# Editing a minibinder against a Terrabacteria nitroreductase

Target, a nitroreductase from the Terrabacteria group: MARKVQLAPDSWPRQVRDLIRLSNKYLLNPVMLRLAGTKYWYAAVIRHTGRKSGKHYATPVVADRVGDRFIVPLPYGTQVDWLRNVLTAGRARISNRGETYEVVAPEIIDATEALPLLRRDRRRTFERTGIEHFLRVRIS

Starting binder, 63 residues: QDEDEDEREERIVRAGAPFFNVSERTIRLFLEFLKSGDGEAAWLLIQRMLKSAREARPEYFRQ

Backbone model:
Amino acid sequence: MARKVQLAPDSWPRQVRDLIRLSNKYLLNPVMLRLAGTKYWYAAVIRHTGRKSGKHYATPVVADRVGDRFIVPLPYGTQVDWLRNVLTAGRARISNRGETYEVVAPEIIDATEALPLLRRDRRRTFERTGIEHFLRVRIS
Amino acid sequence: QDEDEDEREERIVRAGAPFFNVSERTIRLFLEFLKSGDGEAAWLLIQRMLKSAREARPEYFRQ
């Protein structure tokens, strides 16, 4: 039985590319552009040192301040280089809404521990995202 | 015009769910976050979706 004609080139399917275009439409509208270009929308950056290279890196994250701590969702899981760098160093810096904080005592916690620490509206939002792991750090 | 946009979104949802290996509900939630301007939630969700796609369809992702 003959094989079907080859699939399209190895680019992503058209409808997935349409999702990306739709994302750009909402992100490029004038209201969203103001949010995306301000410190309020691009919520935080965590600065860390490469454990092999010694170089300084900055990784965008969502960081929710709770008392003397930040709760940082880990949507890509726990096996990412920036997180390993932070855990190895035991410290990092978080820039959030124009302020920079030295943070220590990094700890991975699961959603059942993290979500109750958040404000109710943030808890509901993060529950809906299905993110299972969070980084908790303490502001030094 | 609105009807055409609804049909386009439905095609995105139907194709997106199997590509990302998530439910159609998850794709709709992403679109909801985009439209409502909740960029942090949208960003978190797309990162989770990309992780799921990478695990399910590694041939589309090169290091």
């Amino acid at each position: 039985m003959a094989r079907k004609v080859q699939l399209a080139p190895d680019s992503w399917p058209r409808q997935v590319r349409d999702l990306i275009r739709l994302s750009n439409k909402y992100l490029l509208n004038p209201v969203m552009l103001r949010l995306a270009g301000t410190k309020y929308w691009y919520a935080a950056v965590i600065r860390h040192t490469g454990r092999k290279s010694g170089k300084h890196y900055a990784t965008p994250v969502v960081a929710d301040r709770v008392g003397d701590r930040f709760i940082v969702p880990l949507p890509y899981g726990t096996q990412v280089d920036w997180l390993r760098n932070v855990l190895t160093a035991g410290r990092a810096r978080i820039s959030n809404r124009g302020e920079t904080y030295e943070v220590v005592a990094p700890e991975i916690i699961d959603a059942t521990e993290a979500l109750p620490l958040l404000r109710r509206d943030r808890r509901r939002t993060f529950e809906r995202t299905g993110i299972e792991h969070f980084l908790r750090v303490r502001i030094s | 015009q609105d009807e055409d946009e609804d049909e386009r979104e439905e095609r995105i949802v139907r194709a997106g769910a199997p590509f990302f290996n998530v439910s159609e509900r998850t794709i709709r939630l992403f679109l909801e976050f985009l439209k409502s301007g909740d960029g942090e939630a949208a960003w978190l969700l797309i990162q989770r979706m990309l992780k799921s796609a990478r695990e399910a369809r590694p041939e589309y992702f090169r290091q």

The site combined a helical stretch of the target, from Gln15 to Tyr26, with a hydrophobic patch formed by Val62, Pro73, Pro75, Phe126 and Ile131. The target's Trp12, Arg122 and Arg128 also met the binder. The binder's first two helices lay against the helical stretch, and its third covered the patch.

All structures and outcomes here were computed rather than measured, with binding judged from the interfaces of predicted complexes. Each round started from the best design so far, called the parent sequence.

## Round 1: methionine 49 to tryptophan

Predicted affinity for the methionine 49 to tryptophan variant went down sharply. Met49, on the third helix, had only grazed the target's Leu19, and with tryptophan the binder could not be placed reliably. There may have been no room for so large a ring, and the edit was dropped.

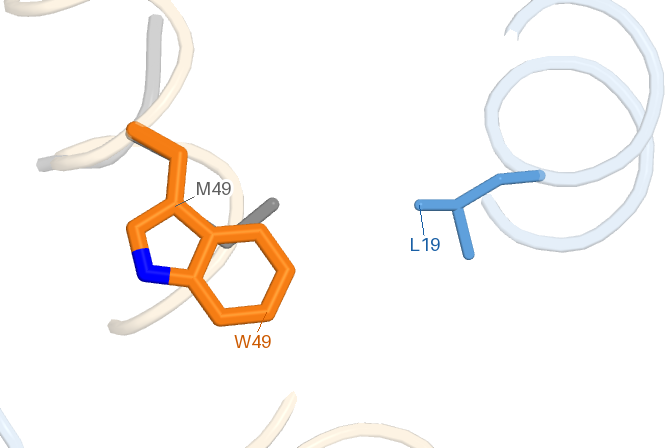
Methionine 49 to tryptophan, with the old side chain in gray, the new one in orange and the target's Leu19 in blue. The close-ups each come from a single predicted structure, whose polar contacts are dashed; only those that persist from model to model count as bonds in the text.

## Round 2: edits at positions 12, 19, 29 and 40

Against the parent sequence, a variant combining isoleucine 12 to leucine, phenylalanine 19 to isoleucine, leucine 29 to aspartate and glutamate 40 to tyrosine lost on predicted affinity. No dependable binding mode emerged. Removing Glu40's salt bridge to target Arg122, or Phe19's ring from beside target Trp12, could have hurt, but neither was tested alone. All four edits were discarded.

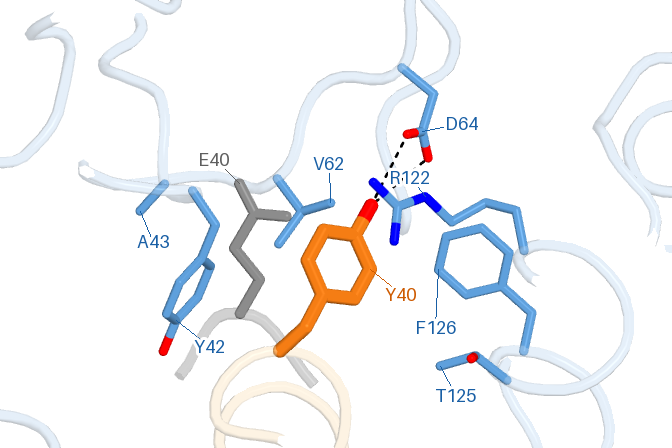
Glutamate 40 to tyrosine, with target residues including Tyr42, Val62 and Arg122.

## Round 3: edits at positions 5, 9, 35 and 44

Introduced together, glutamate 5 to methionine, glutamate 9 to serine, lysine 35 to arginine and leucine 44 to phenylalanine roughly conserved modelled affinity. Only Phe44 touched the target consistently, keeping leucine's partners in the hydrophobic patch and adding Thr125 and Thr129. Elsewhere, the binder's Leu29 and Glu32 lost contact with target Arg128. The parent sequence stayed.

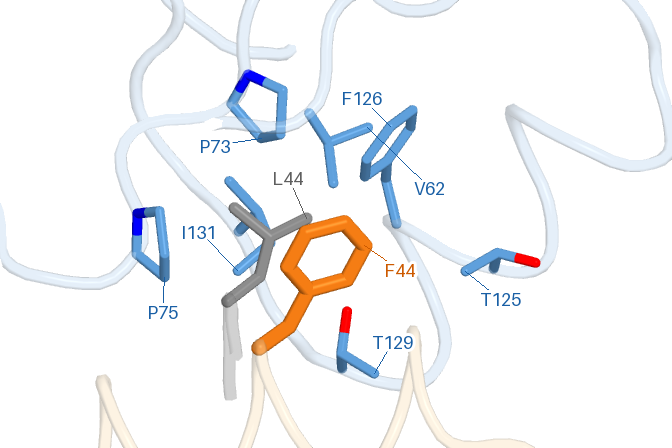
Leucine 44 to phenylalanine among target residues including Val62, Pro75 and Phe126.

## Round 4: edits at positions 15, 48, 51 and 60

Alanine 15 to glutamate, arginine 48 to tyrosine, lysine 51 to glutamine and tyrosine 60 to isoleucine were together predicted to make the design bind far worse. The original residues had touched widely spread parts of the target, including hydrogen bonds to Thr129 and Trp12. The variant's placement was too uncertain to show which loss mattered, and the set was dropped.

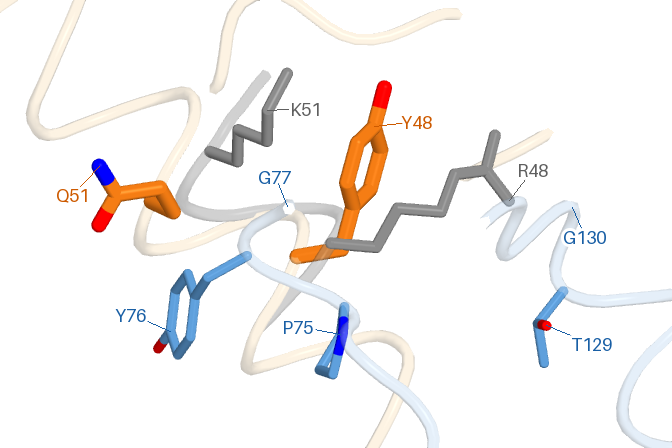
Arginine 48 to tyrosine and lysine 51 to glutamine, with the target's Pro75, Tyr76, Gly77, Thr129 and Gly130.

## Round 5: phenylalanine 30 to histidine

Predicted affinity for the phenylalanine 30 to histidine variant went up. On the second helix, His30 still rested against target Leu19 and added a hydrogen bond to Ser23. A flat ring with polar nitrogens probably suited this boundary between a hydrocarbon side chain and a hydroxyl. The backbone of binder Gly39 also gained a hydrogen bond to target Tyr42. His30 was carried forward.

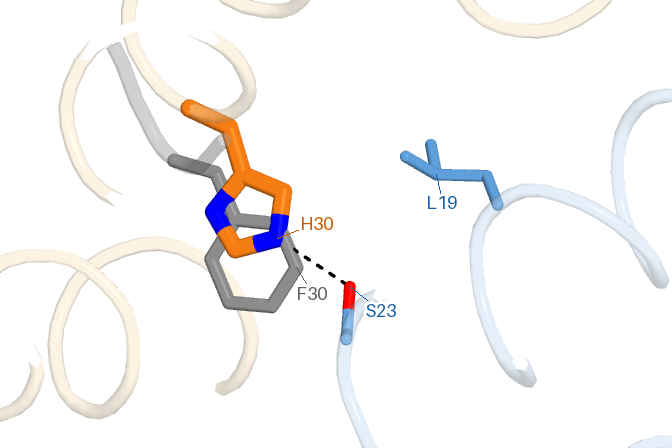
Phenylalanine 30 to histidine beside the target's Leu19 and Ser23.

## Round 6: alanine 41 to leucine

Against the new parent sequence, alanine 41 to leucine lost on computed affinity. Ala41, on the third helix, had brushed target Thr125 and Thr129, whereas leucine pressed against Thr125. That firmer contact did not explain the loss, though crowding was possible. Alanine stayed.

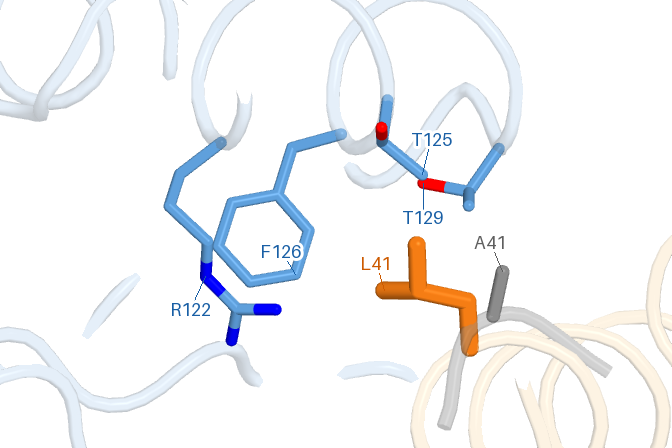
Alanine 41 to leucine, with the target's Arg122, Thr125, Phe126 and Thr129.

## Round 7: arginine 48 to histidine

Introduced into the binder, arginine 48 to histidine compromised predicted affinity. Arg48 had reached from the third helix to hydrogen-bond with the backbone of target Thr129. Histidine bonded to the backbones of Pro75 and Gly130 instead and touched Ile131. These contacts offered no clear reason for the decline, and the edit was not kept.

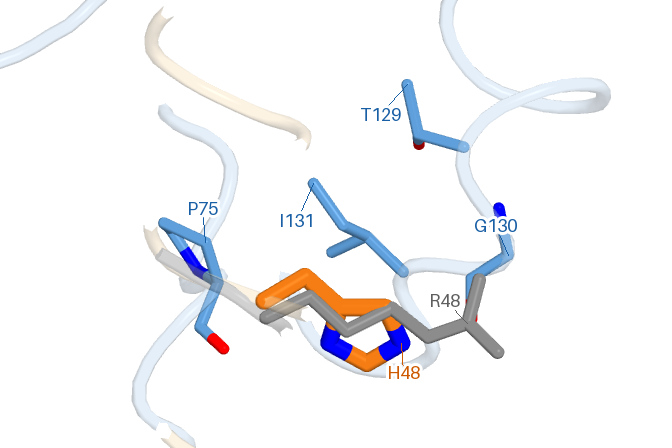
Arginine 48 to histidine, with the target's Pro75, Thr129, Gly130 and Ile131.

## Round 8: arginine 48 to leucine

With arginine 48 to leucine, the design was predicted to bind about as well as before. Leucine gave up the hydrogen bond to target Thr129 and leaned on Ile131, suggesting that hydrophobic contact could stand in for that bond. The parent sequence kept arginine.

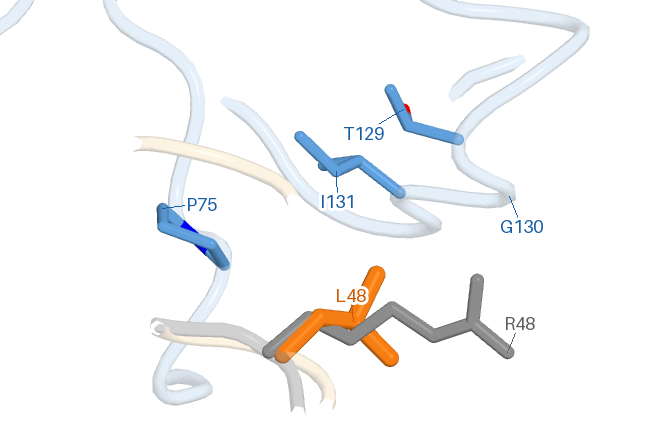
Arginine 48 to leucine, with the target's Pro75, Thr129, Gly130 and Ile131.

## Round 9: leucine 34 to phenylalanine

Predicted affinity for the leucine 34 to phenylalanine variant went down. In the parent sequence, Leu34 on the second helix nestled among target Leu22, Ser23, Tyr26 and Leu27. Phenylalanine reached only Leu22 and Tyr26, so its rigid ring probably followed this helical surface less closely. Leucine was retained.

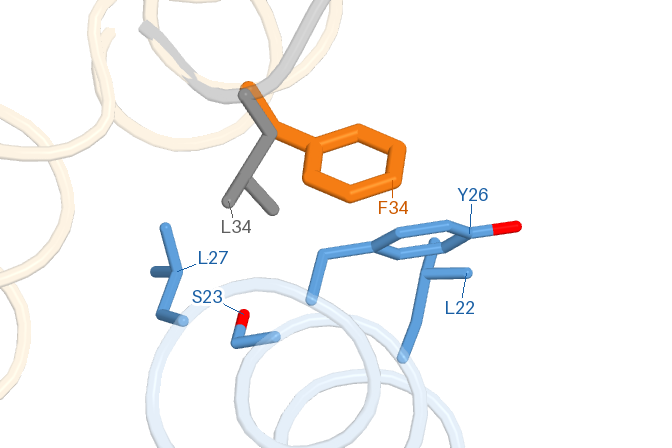
Leucine 34 to phenylalanine, with the target's Leu22, Ser23, Tyr26 and Leu27.

## Round 10: phenylalanine 19 to tyrosine

Against the parent sequence, phenylalanine 19 to tyrosine lost on modelled affinity. This first-helix ring still met target Trp12, Pro13 and Val16, and gained a hydrogen bond to Trp12. However, Trp12 lost its packing with binder Leu50 and its bond to the backbone of binder Tyr60. The new bond may have come at their expense, and Phe19 stayed.

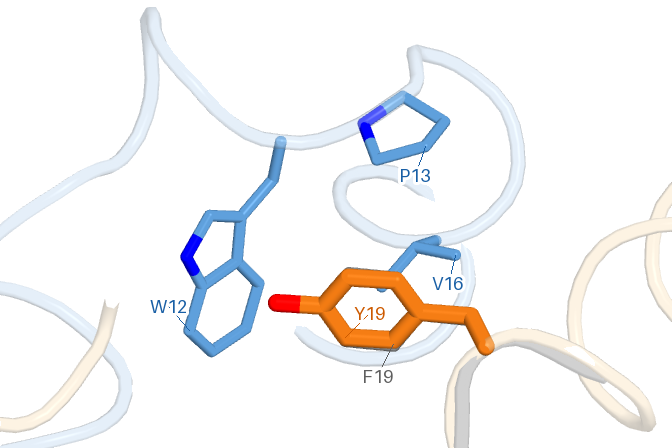
Phenylalanine 19 to tyrosine beside the target's Trp12, Pro13 and Val16.

## Round 11: lysine 51 to valine

Introduced into the third helix, lysine 51 to valine weakened predicted affinity. Lysine had lain along the target loop at Tyr76 and Gly77, while valine touched only Tyr76. Its shorter reach or poorer helix-forming tendency may have been responsible. The edit was discarded.

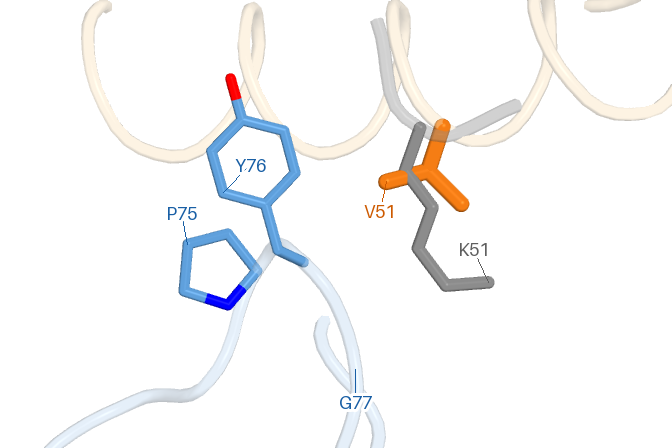
Lysine 51 to valine, with the target's Pro75, Tyr76 and Gly77.

## Round 12: alanine 15 to leucine

Alanine 15 to leucine made no clear difference to predicted binding. Both side chains met target Gln15 from the first helix, so the extra bulk found no new partner. The parent sequence was unchanged.

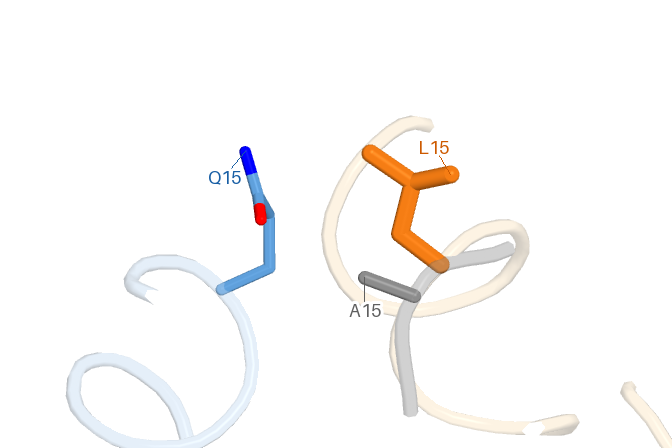
Alanine 15 to leucine beside the target's Gln15.

## Round 13: leucine 29 to glutamine

Predicted affinity for the leucine 29 to glutamine variant went up. Both residues lay against target Arg128 from the second helix, and a polar amide may have suited that charged neighbor better. Elsewhere, binder Ala42 gained contact with target Tyr26, and binder Trp43 with target Ala43 and Pro60, while Glu32 lost its salt bridge to Arg128. The benefit could therefore have been indirect. Gln29 joined His30 in the parent sequence.

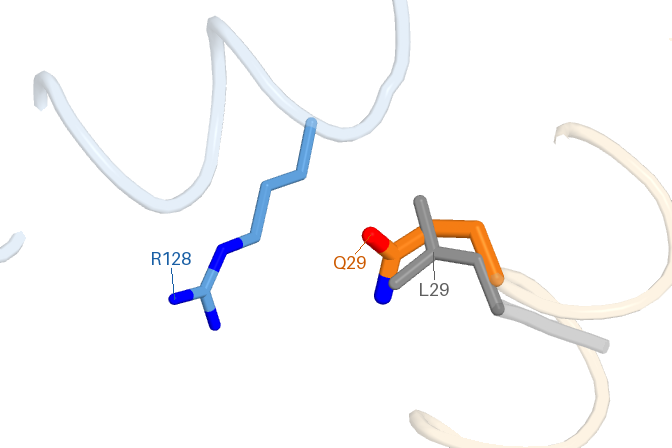
Leucine 29 to glutamine beside the target's Arg128.

## Round 14: edits at positions 33, 39, 43 and 48

Against the parent sequence, a variant with phenylalanine 33 to aspartate, glycine 39 to phenylalanine, tryptophan 43 to phenylalanine and arginine 48 to lysine won on predicted affinity. Asp33, on the second helix, exchanged packing against target Arg128 and Thr129 for a salt bridge to Arg128, which binder Asp38 now also paired with.

On the third helix, Phe39 gave up glycine's backbone hydrogen bond but covered target Tyr26, Leu27 and Tyr42. Phe43 kept most of tryptophan's partners, and Lys48 touched target Gly130 without bonding to Thr129. Charge pairing and added aromatic packing were both plausible contributors, though no edit was isolated. All four were carried forward.

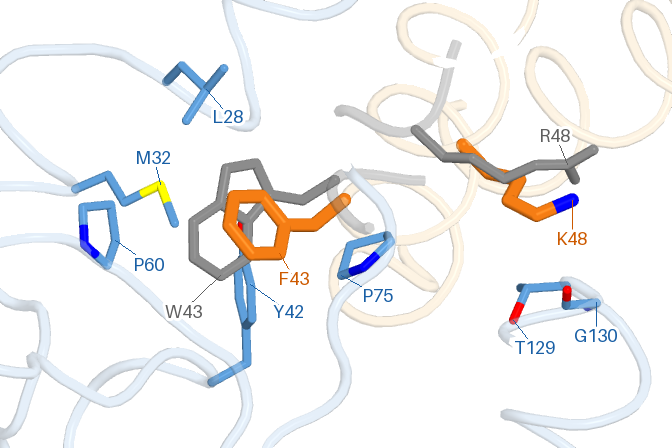
Tryptophan 43 to phenylalanine and arginine 48 to lysine, with target residues including Leu28, Tyr42, Pro60 and Gly130.

## Round 15: leucine 44 to methionine

Introduced into the binder, leucine 44 to methionine severely compromised computed affinity. Methionine remained in the target's hydrophobic patch but lost Pro75 and picked up Thr129. Leucine and the earlier phenylalanine both reached Pro75, so that contact may have mattered, as may methionine's greater flexibility. Still, the small shift hardly explained so large a drop. Leu44 stayed.

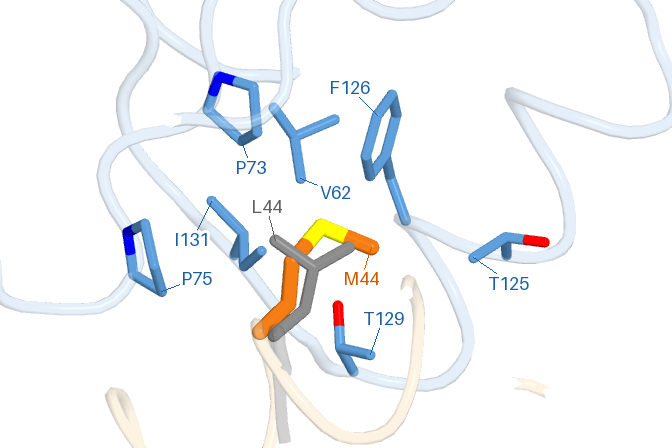
Leucine 44 to methionine among target residues including Val62, Pro75, Phe126 and Thr129.

## Round 16: isoleucine 12 to leucine

With isoleucine 12 to leucine, the design was expected to bind much as before. This first-helix position kept target Asp18 and Leu19 and added Gln15, while binder His30 lost contact with Leu19. The changes may have cancelled out, and the edit was not adopted.

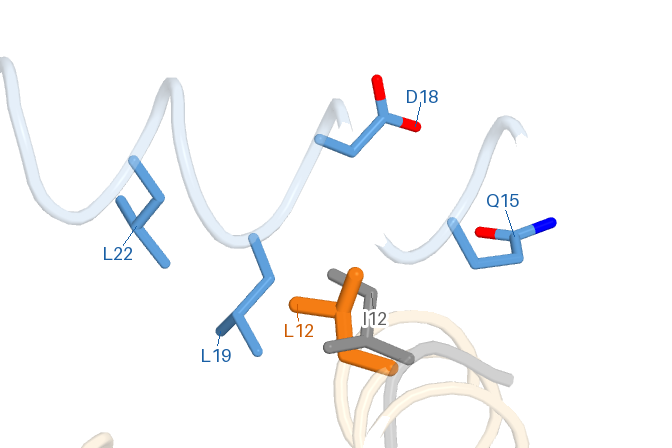
Isoleucine 12 to leucine, with the target's Gln15, Asp18, Leu19 and Leu22.

## The resulting design

The best design overall came from round 14: QDEDEDEREERIVRAGAPFFNVSERTIRQHLEDLKSGDFEAAFLLIQKMLKSAREARPEYFRQ

It differed from the start by Gln29, His30, Asp33, Phe39, Phe43 and Lys48. Its interface was modelled with confidence, and its predicted binding was far better than the starting binder's.

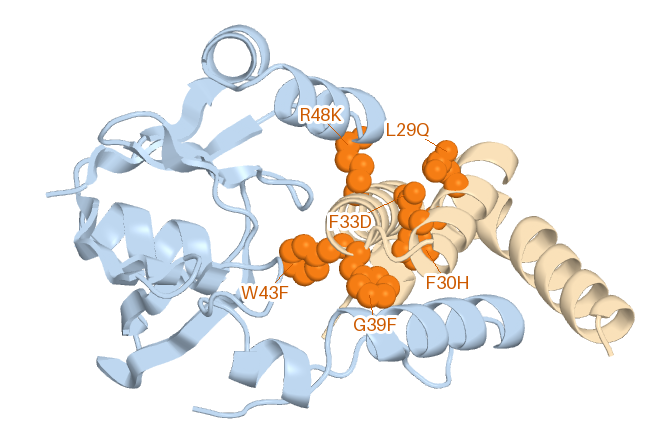
The whole final complex, with the target in pale blue, the binder in pale orange and side chains that differ from the start as orange spheres.

## What this target wants from a binder

The predictions favored closely fitted hydrophobic side chains: binder Leu44 in the patch around target Pro75, Leu34 against the target helix at Tyr26, and Phe19 beside target Trp12. The best design also set Phe39 and Phe43 against target Tyr42, although these were only tested within a group.

At polar spots, they favored histidine at binder position 30 for target Ser23, glutamine at 29 beside Arg128 and, within that same group, aspartate at 33 for Arg128's charge. Glu40 paired with target Arg122, and the long Lys51 followed the loop at Tyr76. Binder positions 12, 15 and 48 accepted leucine without a clear gain.

The predictions argued against tryptophan at 49 and methionine at 44 most strongly, and also against tyrosine at 19, phenylalanine at 34, leucine at 41, histidine at 48 and valine at 51. Several of those added a contact or hydrogen bond, so weigh any new interaction against the fit it may disturb.